The target is N-acetylmuramoyl-L-alanine amidase from an unclassified Bradyrhizobium.

Target sequence: MLDVGHTPEQPGATSARGVPEFEFNLKLARRVSLELARSGYLVSVLVVHGIGQEQLLNRVAQAKRYSPTLFISIHHDSVQPLFIHEWSFAGRANHYSDEFSGFSIFLSELTPKFAESLAAAQILADELIRQGLRPSLHHAMKIPGEGRKLIDRQRGIYLNDRLAVLKEAFYPALLLEAGVIVNRADEINLQTETMQAQIAQAITQTVSRRFCGTNGSKAPPGLLDGHDSERK

Starting nanobody, numbered sequentially along its chain: QVQLVQSGGGLVQAGGSLRLSCAASVRISSINFLGWYRQAPGKQRELVADIFGPSNTNYADSGKGRFTISRDNAKNTVYLQMNRLKPEDTAVYYCHAFLVLGIATHAWGQGTQVTVSS

Backbone model:
């Protein structure tokens, strides 16, 4: 299952050019789901509406009912206010930070599926790096709002046990921050077909290596798990 | 669910033009992505062009400057105008939609053959 982070009504961070995070998450989820389907995997793309805690509870409830073999929440990253600068774009004051770029992966230790989630996250990070992406380490900084436990520095893998979509999962689950949309260069690259294809290939290879690495499971219940007839 | 019905295509000489049409069973103004993909024999299905929201267009390099994607909300139809066609453009062309109806879903047209002869 691919989870499109945030909602249309509460769209997350705002990019350097004023684009809402939800738009980046939706665009990437579309591209990843096409790649997975092209490779023969069944994929469900979750989009939730609403605001606040109610949308989060609804998201968790839908993911639990679906019971995927792998859950990936797709997000795009920002930075703390300390690093934010103002600039003018298209005649408006917007906010940016060029100091940090790259991906981050979050896990929870509170799930019974932590070991499988970590294995998937390590493969995903290796595949992203092979595609030319780099991890961001800014979430490990000892400042207000950061200080996440970095459990794999070379891969940019963190713990965050406050993420309900991860800690409440009965299935392997990770959250991908695909890049830093307040970074003016990252924002442009993250909107390209090339970058989206690179991330989609990395996710697809992660699914493939999990199932092929188990020696001969060619028709996995996989990331696409559920019913072939549930696409409507 | 969303049905996409394609029309147009066929045989054309190199340097010629075709317009592909795709009619949707739902209002295309509510669809997040509308686009065209193509698949040549023995190749993978590839993006040709898409529209995100009302007017955000994107083109693959293979058709950039020759192909134009457009939409007509009143006719509930998306178009691909293909100019200066080359033999390399020979493929089955598929209309594509990506929309949110609770779970986000992909819908595909039936495909239409485009053949460009020299």
């Amino acid at each position: 299952m691919l989870d499109v982070g945030h909602t249309p009504e509460q769209p997350g961070a705002t990019s350097a050019r004023g684009v809402p995070e939800f738009e980046f998450n939706l665009k990437l989820a579309r591209r990843v789901s096409l790649e997975l389907a092209r490779s023969g995997y069944l994929v469900s793309v979750l989009v939730v509406h609403g605001i606040g805690q109610e949308q989060l509870l609804n998201r968790v409830a839908q993911a639990k009912r679906y019971s995927p073999t792998l859950f990936i929440s797709i997000h795009h990253d920002s930075v703390q206010p300390l690093f934010i600068h103002e600039w003018s774009f298209a005649g408006r004051a917007n906010h940016y930070s060029d100091e940090f770029s790259g991906f981050s992966i979050f896990l929870s230790e509170l799930t019974p599926k932590f070991a499988e989630s970590l294995a998937a996250a390590q493969i995903l990070a290796d595949e992203l790096i092979r595609q030319g992406l780099r991890p961001s380490l800014h979430h490990a900084m000892k400042i207000p709002g950061e200080g996440r436990k970095l459990i794999d520095r070379q891969r940019g893998i963190y713990l965050n046990d406050r993420l309900a979509v991860l800690k409440e999962a009965f299935y392997p689950a990770l959250l991908l921050e695909a890049g830093v949309i307040v970074n003016r260069a990252d924002e442009i690259n993250l909107q390209t077909e090339t970058m989206q294809a690179q991330i989609a290939q990395a996710i697809t290879q992660t699914v493939s290596r999990r199932f092929c690495g188990t020696n001969g499971s060619k028709a996995p219940p996989g990331l696409l798990d559920g019913h072939d007839s549930e696409r409507k | 669910q969303v049905q996409l019905v394609q029309s147009g295509g066929g045989l054309v000489q190199a340097g010629g033009s075709l317009r592909l049409s795709c009619a949707a069973s739902v209002r295309i103004s509510s669809i997040n992505f509308l686009g065209w993909y193509r698949q040549a024999p023995g190749k993978q299905r590839e993006l040709v062009a898409d529209i995100f929201g009302p007017s955000n267009t994107n083109y693959a390099d293979s058709g950039k400057g020759r192909f134009t994607i457009s939409r007509d909300n009143a006719k509930n139809t998306v178009y691909l105008q293909m100019n200066r066609l080359k033999p390399e453009d020979t493929a089955v062309y598929y209309c594509h939609a990506f929309l949110v109806l609770g779970i986000a879903t992909h819908a595909w047209g039936q495909g239409t053959q485009v053949t460009v002869s020299s």

All structures and outcomes described here are computed predictions, not laboratory measurements.

What happens when the binder takes two swaps, N to R at position 56 in CDR2 and L to R at position 101 in CDR3? N56 only grazes the target's K27, and L101 has no steady partner. Predicted affinity is higher, and this design becomes the reference, the best so far and the base for further swaps. R56 lies against the target's E23 and forms a salt bridge with it, while R101 finds no lasting contact. The new charge pair is a plausible cause, though the two swaps are not tested separately.

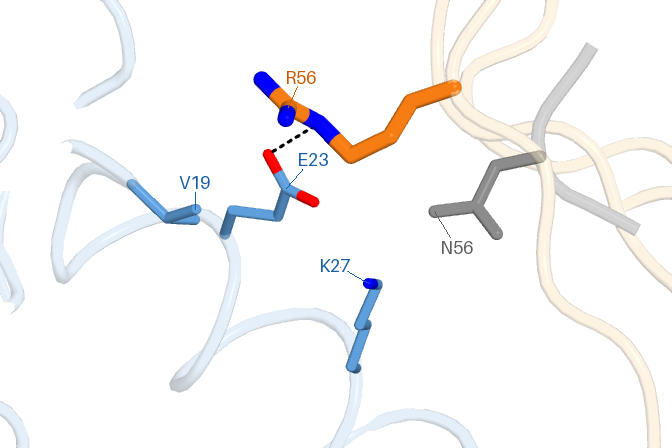
N to R at position 56, with the old side chain in gray, the new one in orange and target residues V19, E23 and K27 in blue. These views use one predicted model apiece and draw its polar contacts as dashes; the text goes by what most predictions agree on, which may be fewer bonds.

How does R to Y at position 56 fare, putting an aromatic ring in place of the arginine paired with the target's E23? The design is a poorer predicted binder, so R56 stays. Tyrosine makes no steady contact with the target, although the binder's F52 regains one with the target's K27. Losing the positive charge beside the glutamate probably accounts for the drop.

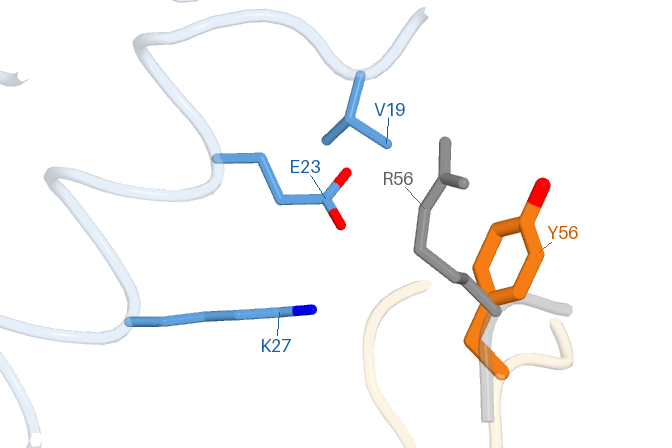
R to Y at position 56, shown with target residues V19, E23 and K27.

What about F to W at position 52 together with H to L at position 106? F52 rests against the target's E23, while H106 touches its R30 and L34 and hydrogen bonds to its S33. The predicted loss is large, and neither swap is kept. The binder can no longer be placed reliably on the target. Tryptophan may be too bulky, and leucine cannot supply the side-chain hydrogen bond, but the blame cannot be divided between them.

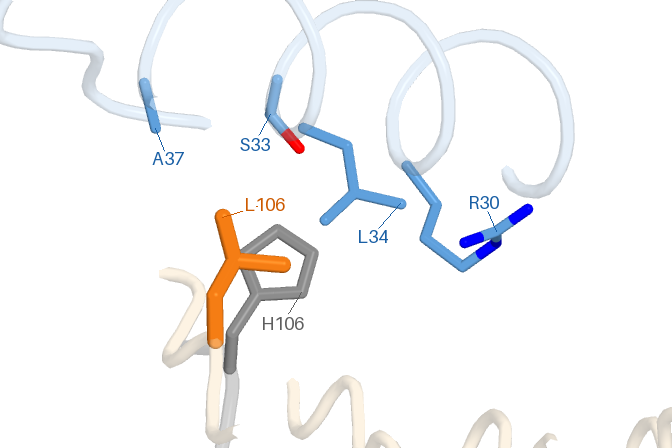
H to L at position 106, beside target residues R30, S33, L34 and A37.

The binder's D50, in CDR2, forms a salt bridge with R30 on a target helix, so what does D to Q at position 50 do? Predicted affinity is much lower, and the reference keeps D50. No dependable bound arrangement emerges. Glutamine is polar but uncharged and longer than aspartate, so either the missing charge or the added length could be responsible.

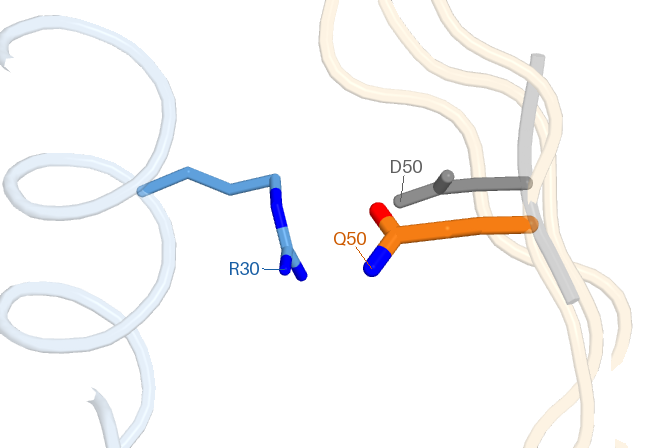
D to Q at position 50, shown with the target's R30.

And what of D to N at position 50, which sets an amide of nearly aspartate's size opposite the target's R30? This too is predicted to impair binding severely and is dropped. Again the binder's placement is uncertain. Because asparagine preserves the shape while removing the charge, the two swaps at this position suggest that the negative charge is what matters.

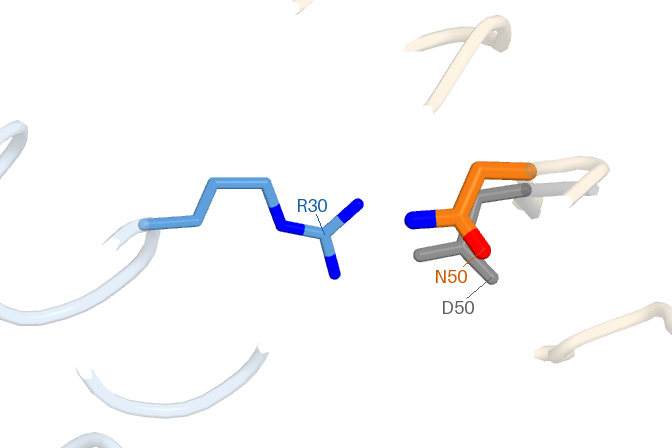
D to N at position 50, overlaid on the reference's pose beside the target's R30.

Does it matter where a side chain branches, as with I to L at position 103? I103, in CDR3, sits against S44 and L46 on a target strand. The swap brings a predicted gain, and L103 enters the reference. Leucine touches the same two residues, while elsewhere the binder's I31 and R56 pick up the target's P8 and V19, respectively. The local contacts do not explain the gain, although moving the branch away from the backbone may let the binder settle a little differently.

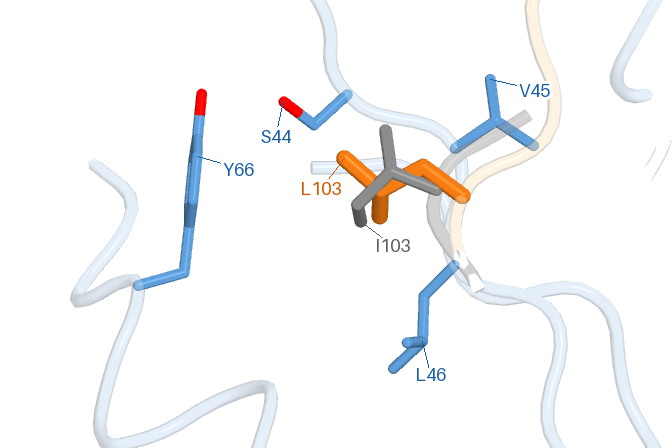
I to L at position 103, with target residues S44, V45, L46 and Y66.

What follows from G to Q at position 102, where the binder's glycine only brushes the target's V47? Predicted affinity is lower, and G102 remains. Yet glutamine touches and hydrogen bonds to the target's Q62, and its backbone forms a hydrogen bond with that of V47. The binder's N32 also meets the target's L26, while I31 leaves the target's P8. These contacts do not account for the loss. Perhaps the loop benefits from the backbone freedom of glycine.

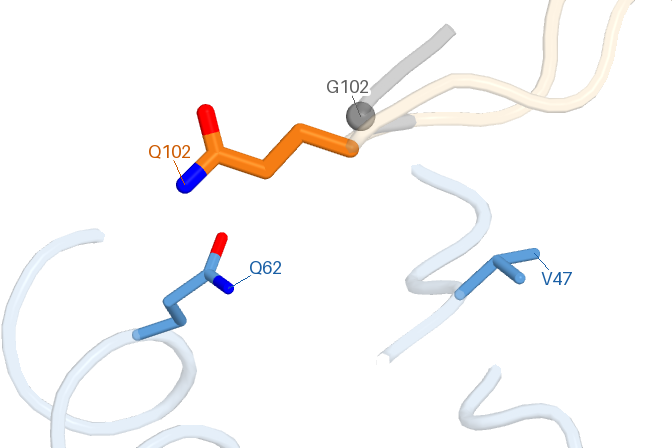
G to Q at position 102, near target residues V47 and Q62.

How does the binder respond to V to L at position 100, lengthening a CDR3 side chain that touches the target's L26 and V47? The result is a predicted loss, so valine is retained. Leucine reaches the same partners; the binder's Q44 gains contact with the target's R38, and I31 loses the target's P8. The space between the target's helix and strand may simply suit the more compact valine.

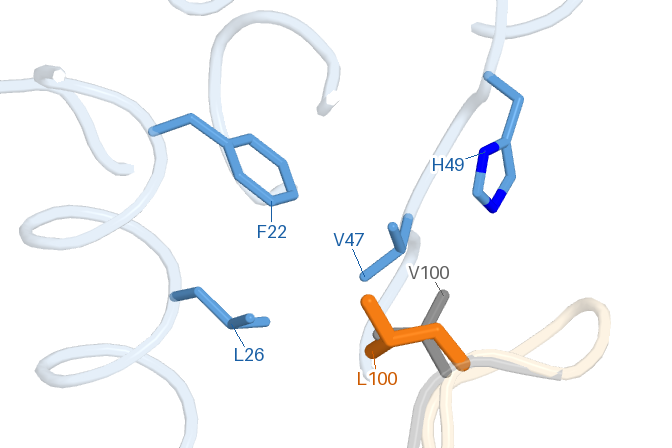
V to L at position 100, among target residues F22, L26, V47 and H49.

What comes of pairing F to H at position 52 with H to T at position 96? In the reference, F52 leans on the target's E23 and H96 on its R30. This design is a far poorer predicted binder, and both swaps are discarded. It yields no trustworthy picture of the complex. A more polar ring at 52 or a shorter side chain at 96 could loosen the fit along the helix, but neither effect is isolated.

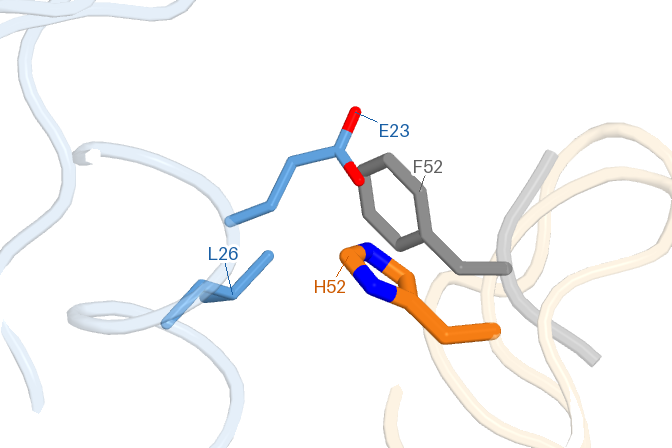
F to H at position 52, next to target residues E23 and L26.

What if two positions return to their starting residues, through R to N at position 56 and L to I at position 103? R56 touches the target's V19 and pairs with its E23, and L103 lies against its S44 and L46. The combination is predicted to impair binding, leaving the reference unchanged. Asparagine only skims the target's E23 and K27, isoleucine keeps both strand contacts, and the binder's I31 parts from the target's P8. The lost salt bridge is a likely contributor, and the earlier comparison at 103 suggests isoleucine costs something too.

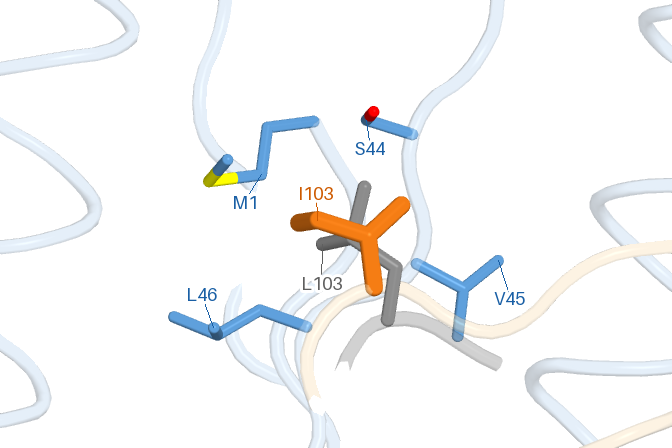
L to I at position 103, with target residues M1, S44, V45 and L46.

The binder's F98, in CDR3, spans L26 and R30 on the target helix and V45 on the strand, so what is the effect of F to S at position 98? Predicted affinity is far lower, and F98 stays. The modelled binder has no well-defined seat on the target. Small, polar serine would probably leave a gap where the ring covers a largely nonpolar surface.

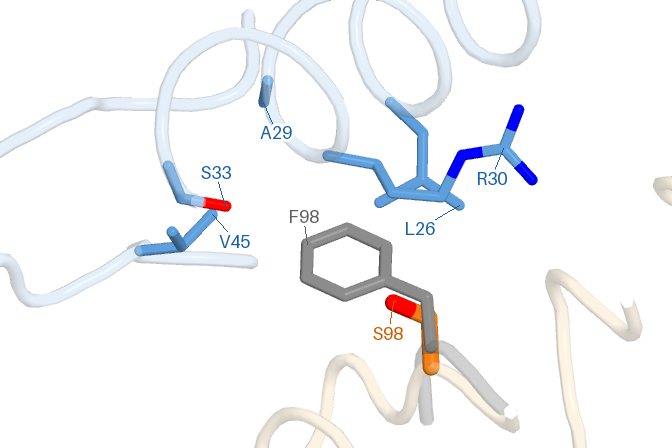
F to S at position 98, overlaid on the reference's pose with target residues L26, A29, R30, S33 and V45.

How about F to M at position 98, offering the target's L26, R30 and V45 a flexible hydrophobic chain in place of the ring? There is again a large predicted loss, and the swap is set aside. Methionine reaches all the same residues, and only the contact between the binder's I31 and the target's P8 disappears. That hardly explains so large a drop. The flat, rigid ring may fill the site in a way that a slender chain cannot.

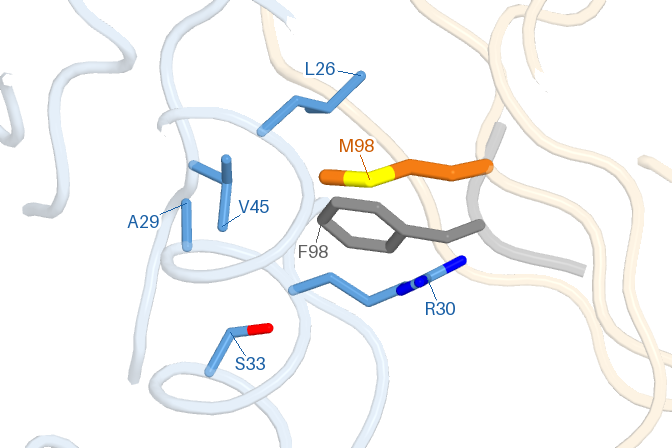
F to M at position 98, among target residues L26, A29, R30, S33 and V45.

Where does F to W at position 98 lead when combined with R to N at position 56? F98 touches the target's L26, R30 and V45, while R56 touches its V19 and forms the salt bridge to E23. The design is a much poorer predicted binder and is not carried forward. Tryptophan keeps the ring's partners and adds the target's A29, while asparagine gives up the salt bridge. The binder's F52 gains the target's K27, and I31 loses the target's P8. The earlier design that restores N56 loses less, hinting that the larger ring fits badly, though tryptophan is never tested alone.

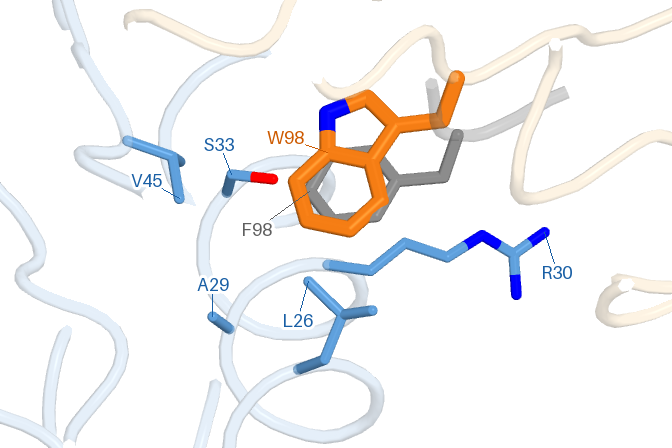
F to W at position 98, with target residues L26, A29, R30, S33 and V45.

What does F to P at position 33 do in CDR1, where phenylalanine lies across the target's L26, K27 and R30? It is predicted to improve binding, and P33 joins the reference. Proline keeps those partners, and CDR2 engages further: D50 adds a salt bridge to the target's K27, F52 touches the same lysine, and N58 hydrogen bonds to the backbone of the target's Q191. The binder's I31 loses the target's P8. A smaller, stiffer residue may shape CDR1 favorably or give CDR2 room to approach.

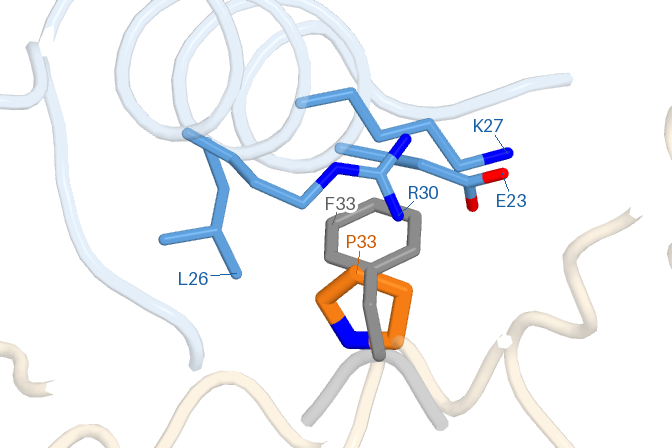
F to P at position 33, beside target residues E23, L26, K27 and R30.

What happens when one positive residue replaces another, with R to K at position 56? The arginine touches the target's V19 and both lies along and pairs with its E23. Predicted affinity is lower, so the reference holds on to R56. Lysine preserves the salt bridge but not the close packing with either residue. The binder's P33 also loses the target's K27 and R30, although I31 regains the target's P8. Arginine's broad, flat end group seems to contribute fit as well as charge.

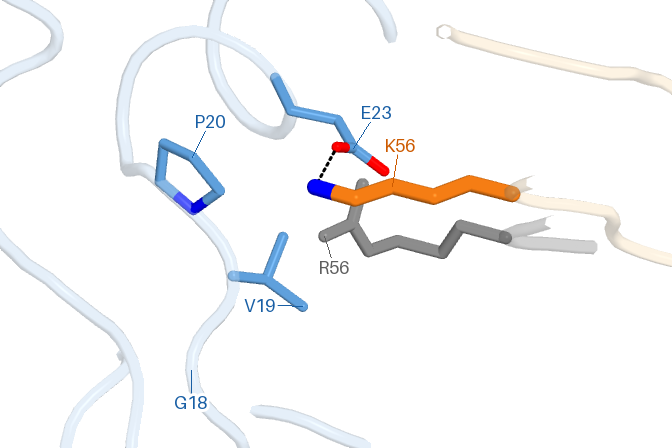
R to K at position 56, near target residues G18, V19, P20 and E23.

How does A to N at position 104 turn out, given that this CDR3 alanine touches the target's V45 and shares a backbone hydrogen bond with it? The predicted loss is large, and A104 is kept. The complex is too uncertain to read contacts from. Backbone pairing holds the two chains close, so a larger, polar side chain may lack room there and disturb the pairing.

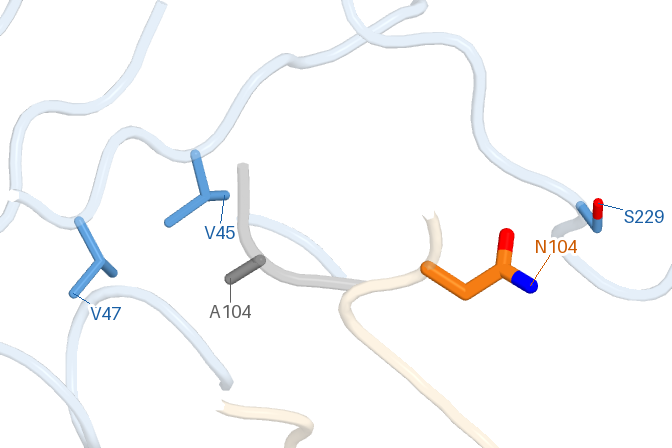
A to N at position 104, overlaid on the reference's pose with target residues V45, V47 and S229.

What results from F to E at position 98, introducing a negative charge where the ring now touches the target's L26, A29, R30 and V45? The swap is predicted to impair binding greatly, and the reference stands. No convincing bound position is found. Glutamate could in principle pair with R30, but burying a charge among nonpolar neighbors while losing the ring probably costs more than such a pair could return.

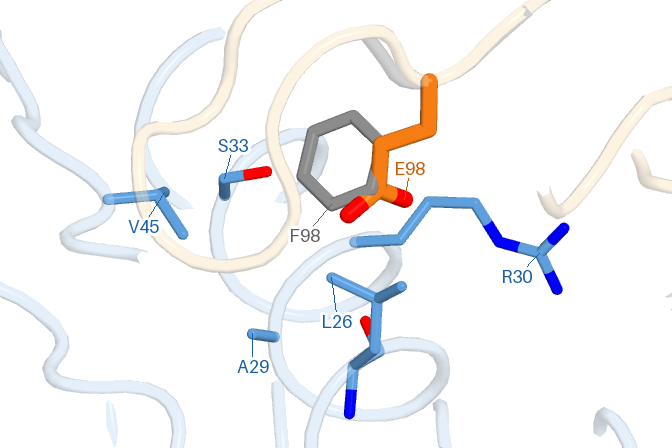
F to E at position 98, overlaid on the reference's pose with target residues L26, A29, R30, S33 and V45.

The best design overall carries F to P at position 33, N to R at position 56, L to R at position 101 and I to L at position 103. Its predicted affinity is far higher than that of the starting nanobody, and its interface is modelled with confidence.

Final sequence: QVQLVQSGGGLVQAGGSLRLSCAASVRISSINPLGWYRQAPGKQRELVADIFGPSRTNYADSGKGRFTISRDNAKNTVYLQMNRLKPEDTAVYYCHAFLVRGLATHAWGQGTQVTVSS

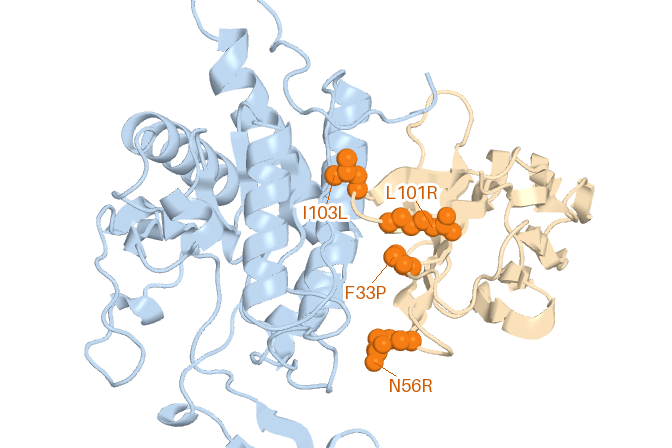
The whole final complex, with the target in pale blue, the binder in pale orange and the side chains that differ from the start as orange spheres.

Against this target, the predictions favor a binder that matches the charges on the helix running from E23 to L34 and covers the strand beside it. In CDR2, that means a negative aspartate at 50 for the target's K27 and R30, and arginine at 56 for its E23 and V19, with F52 resting on the helix. In CDR1, compact proline is preferred to phenylalanine at 33.

In CDR3, the predictions favor closely fitted nonpolar side chains: phenylalanine at 98 and valine at 100 between helix and strand, leucine at 103 against the target's L46 and Y66, and a small alanine at 104 where the backbones pair. Glycine is preferred to glutamine at 102, while R101 has no demonstrated role. The binder's H96 and H106 lie against the target's R30, with H106 also hydrogen bonding to its S33; like F52, they are changed only in pairs, so their individual worth is unknown. From the framework, Y37 and W108 cover the target's L34, and Q44 hydrogen bonds to its R38.

The swaps to avoid, by these predictions, are those that neutralize position 50, replace the arginine at 56 or the phenylalanine at 98, or enlarge 100 or 104. Keeping the same partners, or even adding hydrogen bonds, does not ensure higher predicted affinity.